# Fitting a nanobody to an acidic site on Dnaj1p

This site on Dnaj1p, from Eucarida, poses a problem of mixed chemistry. Glutamates and aspartates, which are costly to pull out of water, lie alongside an arginine and several aromatic and aliphatic side chains. A binder has to cover the greasy groups while leaving the charges either paired or wet.

The target sequence is: MTLYEVLGVSQDASESEIRKQYQELAKKYHPDKSSVEGAQEKFLKVTEAYNVLGDAQKRKEYDDQLKREKLYQEFPVSEELFLEDLERDRKEGVYLHTCRCGGRYILAAQDARNSTEKEVIVACNNCSLSILVLLNCDENT

The starting binder, a 113-residue nanobody, is: EVQLVESGGGVVQPGGSLRLSCVASRITSSNRLMAWYRQTPGNQRDWLATIIGGGRAKYADSVKGRFTVSRDNAKNTVYLQMNSLRPEDTALYYCRDILFNYWGQGTLVTVSS

A model of the two together, with the target as the first chain:
């Protein structure tokens, strides 16, 4: 259940729609005024949802997390690897890894160098499996 | 929402050892890419180690040979074994789920005589 579903709004909802829906639900489940069974639990869930979705930065981070979750559900990852675990084919300019199906995972070396993400999903060229390749792991934050 | 909880911090003498744990409160994505960081006040979080799902790990030069990261997938737990501790290892230690960018609240390690 997404935080958007907790508030009963779409992921495209405006800030004003989110605030309006939060206000209606918070009033409905307010522990001082509600006799609804489970109102306190529902009030907490609605408040937590708005704490994230009502703040532009927190909402952006939440939306990014949802996008990553959906992406990784669509790609069945069989294995996680460091970039140096892949075979380097300098002639073809790629990194290679053998799939258990007999196919290969192929990552262009230029894509690995130019990526702004810490990781990349590489699909097998023969079956539906994917690998997760960690490109950079030594950055301070 | 996933919550990561670090534990095992405390006060230890130089040369001592501690084992930190990082437990995920939900079973999502299997914690495929997990890392340890530490932070002193006013500074960035320093990367220490990363462990992948198969159990292989990489370490920062500053801790290589002294720290070992491991995992227990059945418990959704990642460990940081810290040996030969030094006063400069005093910090707040964090675990991170790299794939989803989740962070724990941190556990404090103090190395002092």

Residues are numbered sequentially along each chain, without an antibody numbering scheme. All structures here are computed, so every effect on binding is a prediction and not a measurement. Each variant is built on and compared with the working design, the best one so far.

1. Is the p.Arg56Leu/p.Tyr102Arg variant predicted to bind more tightly than the starting design? No, predicted binding is far weaker. Binder Arg56, in CDR2, rests on target Phe82 and forms a salt bridge with target Asp85, while binder Tyr102, in CDR3, touches target Gln65 and hydrogen-bonds to target Glu69. The variant cannot be placed reliably. Leucine cannot keep the salt bridge, but the two mutations' effects are not separable here.

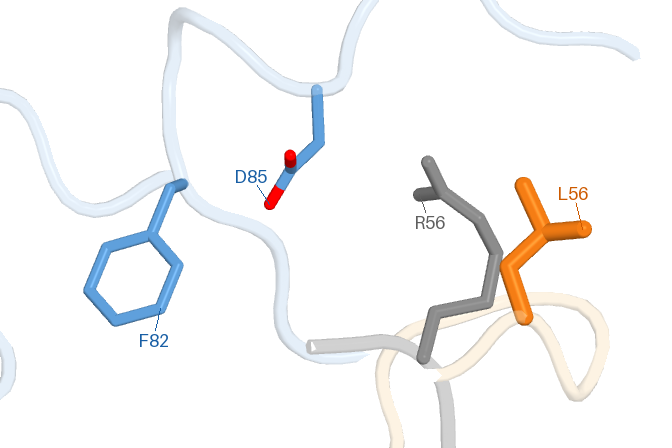
The p.Arg56Leu mutation, with the old side chain in gray, the new one in orange, and target Phe82 and Asp85 in blue. The close-ups each come from a single predicted structure, whose polar contacts are dashed; the text follows the consensus of the predictions, so the two can differ.

2. Is p.Ile52Phe something I'd regret ordering? Probably, since modelled binding gets much worse. In CDR2, binder Ile52 lies against target Glu80 and Phe82. With phenylalanine, no convincing bound arrangement emerges, perhaps because a rigid ring needs more room than this spot offers.

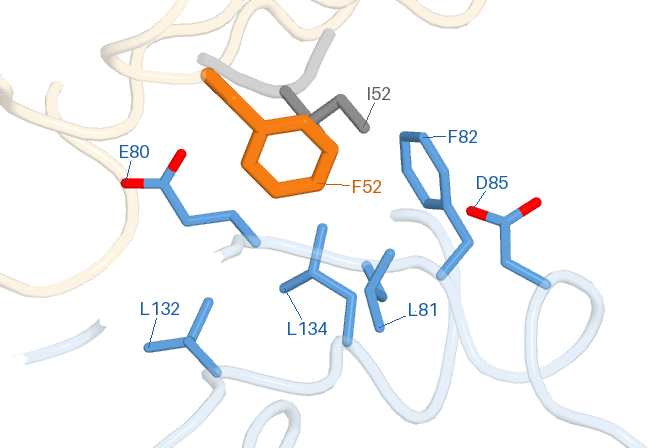
The p.Ile52Phe mutation, with target residues including Glu80, Leu81 and Phe82.

3. Assume p.Leu33Met is introduced. Is binding predicted to drop? No, it is predicted to rise, and the mutation joins the working design. Binder Leu33, in CDR1, touches target Glu80 and Leu132. Methionine keeps both, reaches target Leu81, Phe82 and Leu134, and adds a backbone hydrogen bond to Glu80. Its flexible, unbranched chain plausibly follows this hydrophobic surface better. The binder also shifts: its Arg45 gains a salt bridge with target Glu61, while its Trp47 loses hydrogen bonds to target Cys137 and Asn140.

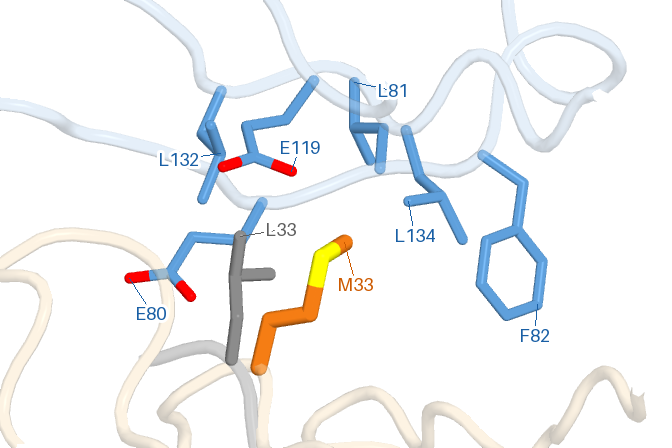
The p.Leu33Met mutation, with target residues including Glu80, Leu81, Phe82, Leu132 and Leu134.

4. Does p.Arg32Gln tighten modelled binding? No, it weakens it greatly. Binder Arg32, in CDR1, forms a salt bridge with target Glu80, which neutral glutamine only grazes. The binder shifts, and although its Trp47 recovers those hydrogen bonds, its Met33 loses the backbone bond to target Glu80 and contact with target Leu81 and Phe82. The charge pair may help hold this loop in place.

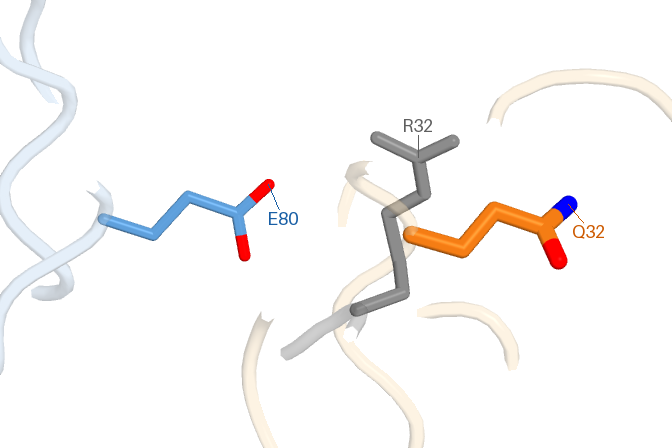
The p.Arg32Gln mutation beside target Glu80.

5. Would I regret ordering p.Thr50Ser/p.Tyr102Arg? Probably, as predicted binding gets worse. Binder Thr50, in CDR2, sits against target Leu134, whereas the smaller serine hardly reaches it or target Phe82. Binder Arg102 keeps tyrosine's contact with target Gln65 and turns the hydrogen bond to target Glu69 into a salt bridge. Elsewhere, binder Met33, Trp47 and Asn101 lose some contact. Those losses may outweigh the new charge pair, though neither mutation can be blamed alone.

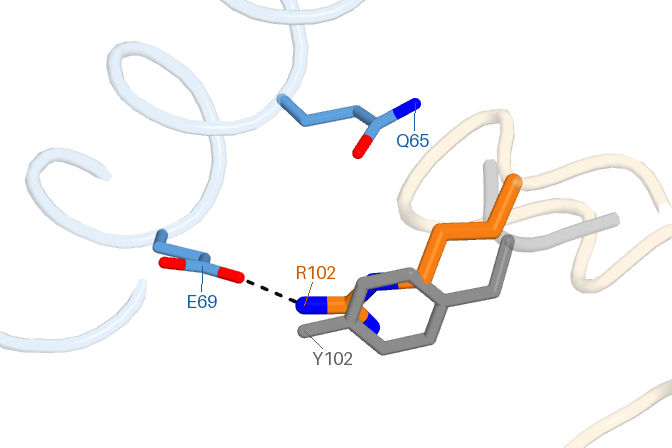
The p.Tyr102Arg mutation with target Gln65 and Glu69.

6. Suppose the binder carries p.Asn31Asp/p.Thr50Met. Is binding predicted to drop? Yes, sharply. Binder residue 31, in CDR1, only brushes target Glu80 in either form, but aspartate brings a like charge toward it. Binder Met50 adds target Phe82 to threonine's contact with target Leu134, while binder Met33 loses target Leu81 and Leu132. Repulsion, crowding between the methionines, or both could be responsible.

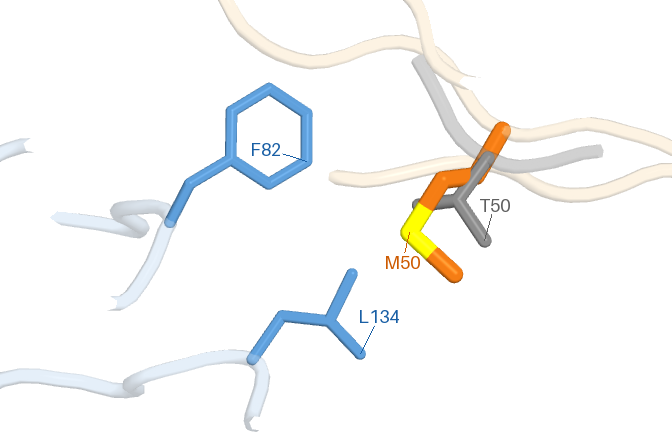
The p.Thr50Met mutation with target Phe82 and Leu134.

7. Is p.Phe100Lys expected to bind more tightly than the working design? No, computed binding is much weaker. Binder Phe100, in CDR3, lies against Glu69 and Tyr72 on a target helix. Lysine could in principle pair with the glutamate, yet the variant has no dependable placement. The broad, nonpolar ring seems to matter more than an opposite charge.

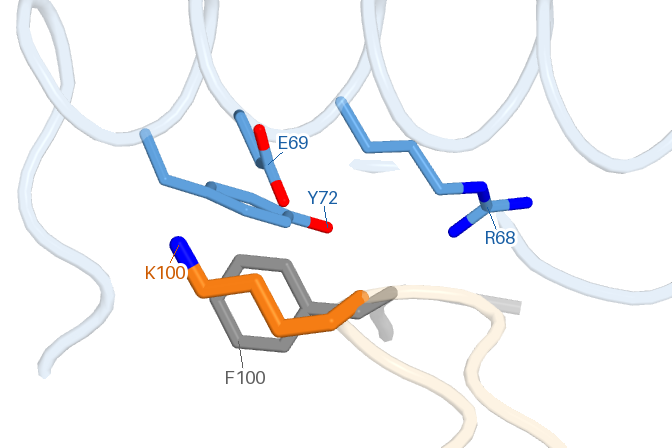
The p.Phe100Lys mutation with target Arg68, Glu69 and Tyr72.

8. Is p.Lys58Arg an order I'd regret? Probably, because predicted binding gets far worse. In CDR2, both side chains touch target Phe82 and form a salt bridge with target Glu84. The differences appear in CDR1, where binder Arg32 loses its bridge to target Glu80 and binder Met33 loses target Leu81 and Phe82. The bulkier guanidinium group may disturb the fit from a distance.

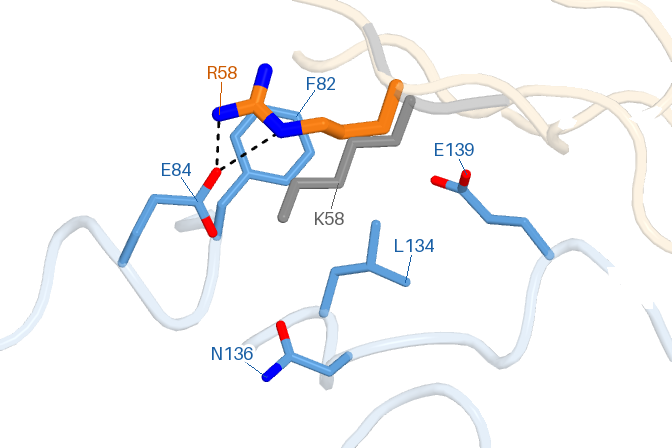
The p.Lys58Arg mutation, with target residues including Phe82 and Glu84.

9. Assume p.Phe100Tyr is made. Does predicted binding fall? Yes, it does. Tyrosine touches target Glu69 and Tyr72 just as phenylalanine does, although binder Met33 slips away from target Leu81. The local contacts do not explain the loss; one possibility is that the added hydroxyl sheds water without finding a partner.

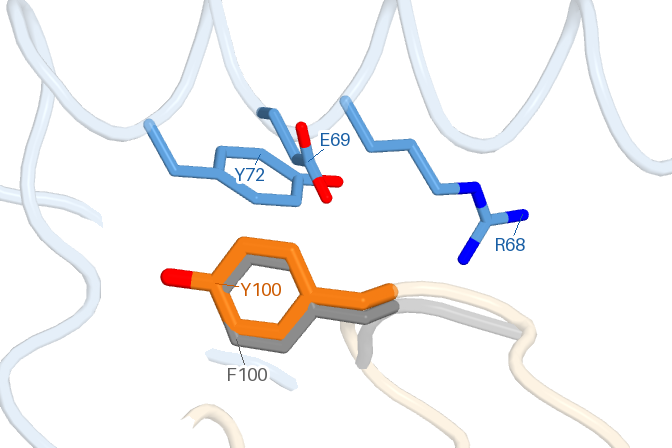
The p.Phe100Tyr mutation with target Arg68, Glu69 and Tyr72.

10. Does p.Asn101Lys give tighter predicted binding? No, it gives far weaker binding. Binder Asn101, in CDR3, hydrogen-bonds to target Asp64, makes a backbone hydrogen bond to target Gln65, and leans on target Arg68. Lysine yields no trustworthy complex. A short, neutral amide probably suits this spot better than a long cation beside an arginine.

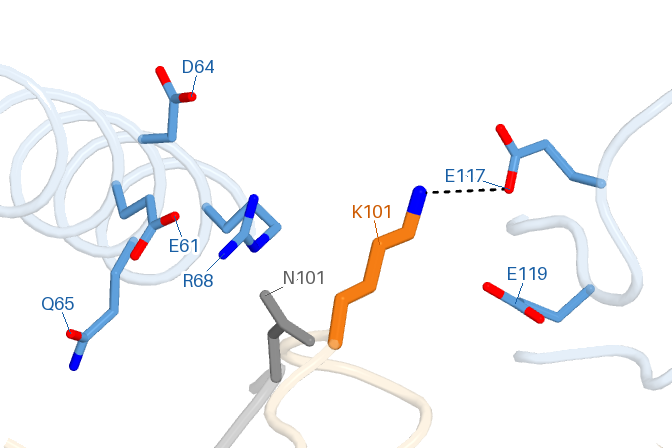
The p.Asn101Lys mutation, with target residues including Asp64, Gln65 and Arg68.

11. Would ordering p.Lys58Glu be cause for regret? Probably, as modelled binding worsens. Glutamate still touches target Phe82, but replaces the salt bridge to target Glu84 with neighboring negative charges, and binder Met33 loses its own contact with Phe82. Repulsion is a likely contributor. Still, this reversal costs less than arginine does, so charge alone cannot explain the preference for lysine.

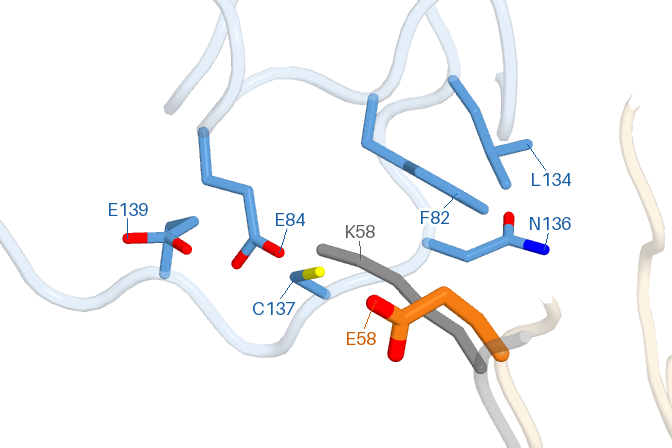
The p.Lys58Glu mutation, with target residues including Phe82, Glu84 and Cys137.

12. If p.Asn101Arg is introduced, is binding expected to drop? Yes, it is predicted to decline. Arginine trades the hydrogen bonds to target Asp64 and Gln65 for salt bridges with target Glu117 and Glu119, while pressing its charge close to target Arg68. Binder Met33 loses some packing, and binder Arg45 loses its bridge to target Glu61. The new pairs apparently fail to cover these costs.

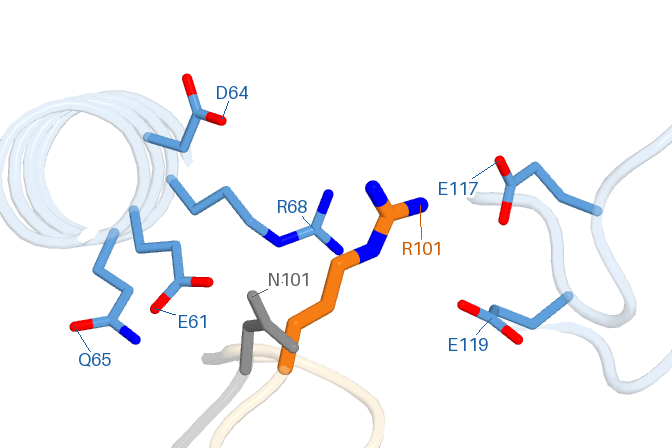
The p.Asn101Arg mutation, with target residues including Arg68, Glu117 and Glu119.

13. Is the p.Leu99Arg variant modelled to bind more tightly? Yes, predicted binding improves, and it becomes the working design. Binder Leu99, in CDR3, makes a backbone hydrogen bond to target Arg68 and touches target Tyr72, Val77 and Leu132. Arginine keeps all of these and adds a salt bridge with target Glu80, so its long stem seems to stand in for leucine. Binder Arg32 gives up its own bridge to Glu80, and binder Arg96 its bridge to target Glu119.

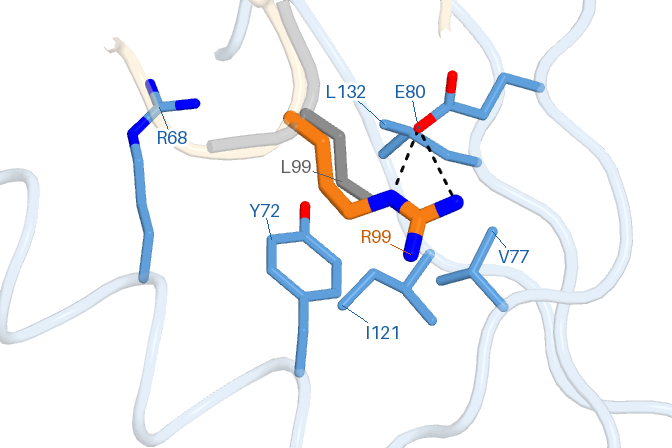
The p.Leu99Arg mutation, with target residues including Tyr72, Val77, Glu80 and Leu132.

14. Is p.Arg56Tyr something I'd regret ordering? Probably, since computed binding gets much worse. In the working design, binder Arg56 rests on target Phe82 and forms salt bridges with target Glu84 and Asp85. With tyrosine, the binder's position becomes uncertain. A neutral ring cannot replace those charge pairs and may also fit poorly.

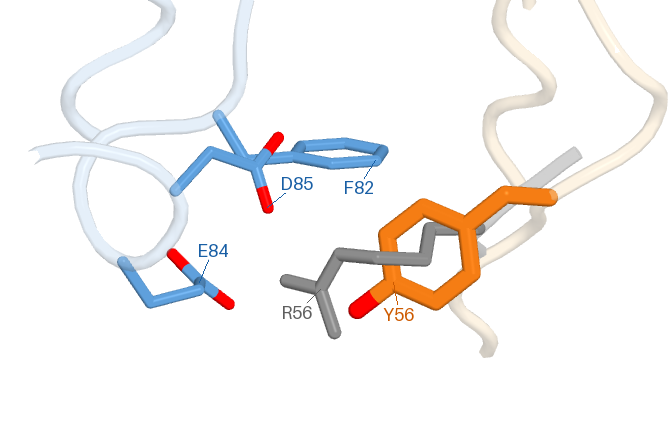
The p.Arg56Tyr mutation with target Phe82, Glu84 and Asp85.

15. Assume p.Ser30Pro/p.Ile52Thr is introduced. Is binding predicted to drop? No, it is predicted to rise, and both mutations are carried forward. Binder residue 30, in CDR1, makes no lasting target contact in either form, and binder Thr52 touches target Phe82 as isoleucine does. Binder Arg56 gains packing against target Asp85, while binder Arg99 loses target Leu132. These contacts explain little. Proline may stiffen its loop, or threonine may suit the polar surroundings, but neither is tested alone.

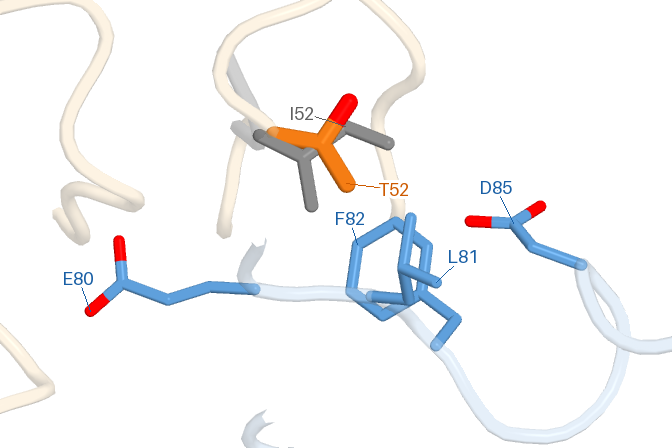
The p.Ile52Thr mutation with target Glu80, Leu81, Phe82 and Asp85.

16. Does p.Arg56Ser strengthen predicted binding? No, it weakens it. Binder Arg56 now lies along target Asp85 and forms a salt bridge with it. Serine offers Asp85 a hydrogen bond instead and touches target Phe82. Keeping a polar link may soften the loss, but it appears to be an incomplete substitute for the charge.

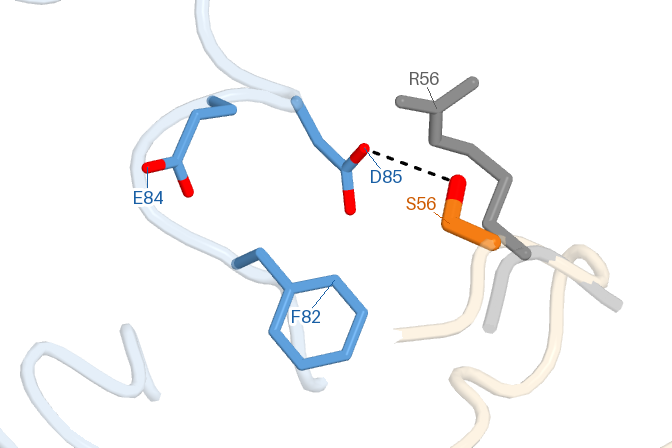
The p.Arg56Ser mutation with target Phe82, Glu84 and Asp85.

The best design overall is variant 15, which carries p.Ser30Pro/p.Leu33Met/p.Ile52Thr/p.Leu99Arg. It is predicted to bind far better than the starting nanobody, and its interface is modelled with confidence.

Its sequence is: EVQLVESGGGVVQPGGSLRLSCVASRITSPNRMMAWYRQTPGNQRDWLATITGGGRAKYADSVKGRFTVSRDNAKNTVYLQMNSLRPEDTALYYCRDIRFNYWGQGTLVTVSS

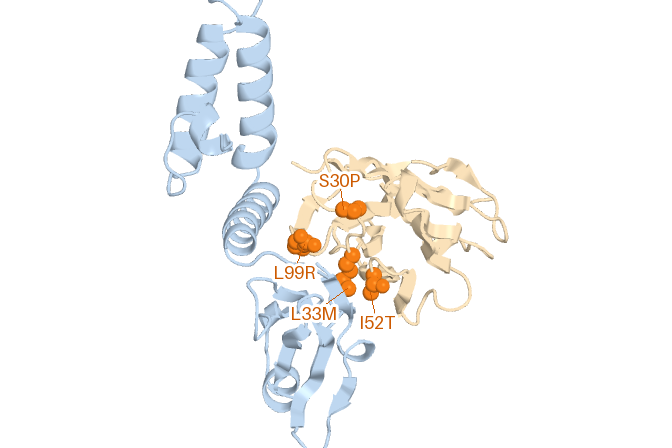
The whole final complex, with the target in pale blue, the binder in pale orange, and side chains that differ from the start as orange spheres.

For this target, the predictions favor flexible hydrophobic packing flanked by well-placed positive charges. Binder Met33 covers target Leu81, Phe82 and Leu134, while binder Arg56, Lys58 and Arg99 pair with target Asp85, Glu84 and Glu80, respectively. Along the target helix, they favor a plain aromatic ring at binder position 100 and a short, neutral hydrogen-bonding side chain at 101. The best design also has compact threonines at binder positions 50 and 52, keeps Tyr102, and holds the target's C-terminal tail with framework residues 44 to 47, though these contributions are not isolated.

The predictions argue against an aromatic ring at binder position 52 or 56, a long cation at 100 or 101, and leaving target Glu80 or Asp85 without a positive partner. Even conservative swaps at binder positions 58 and 100 are costly. Many weaker variants also loosen binder Met33, so a new salt bridge is best judged together with the packing that survives around it.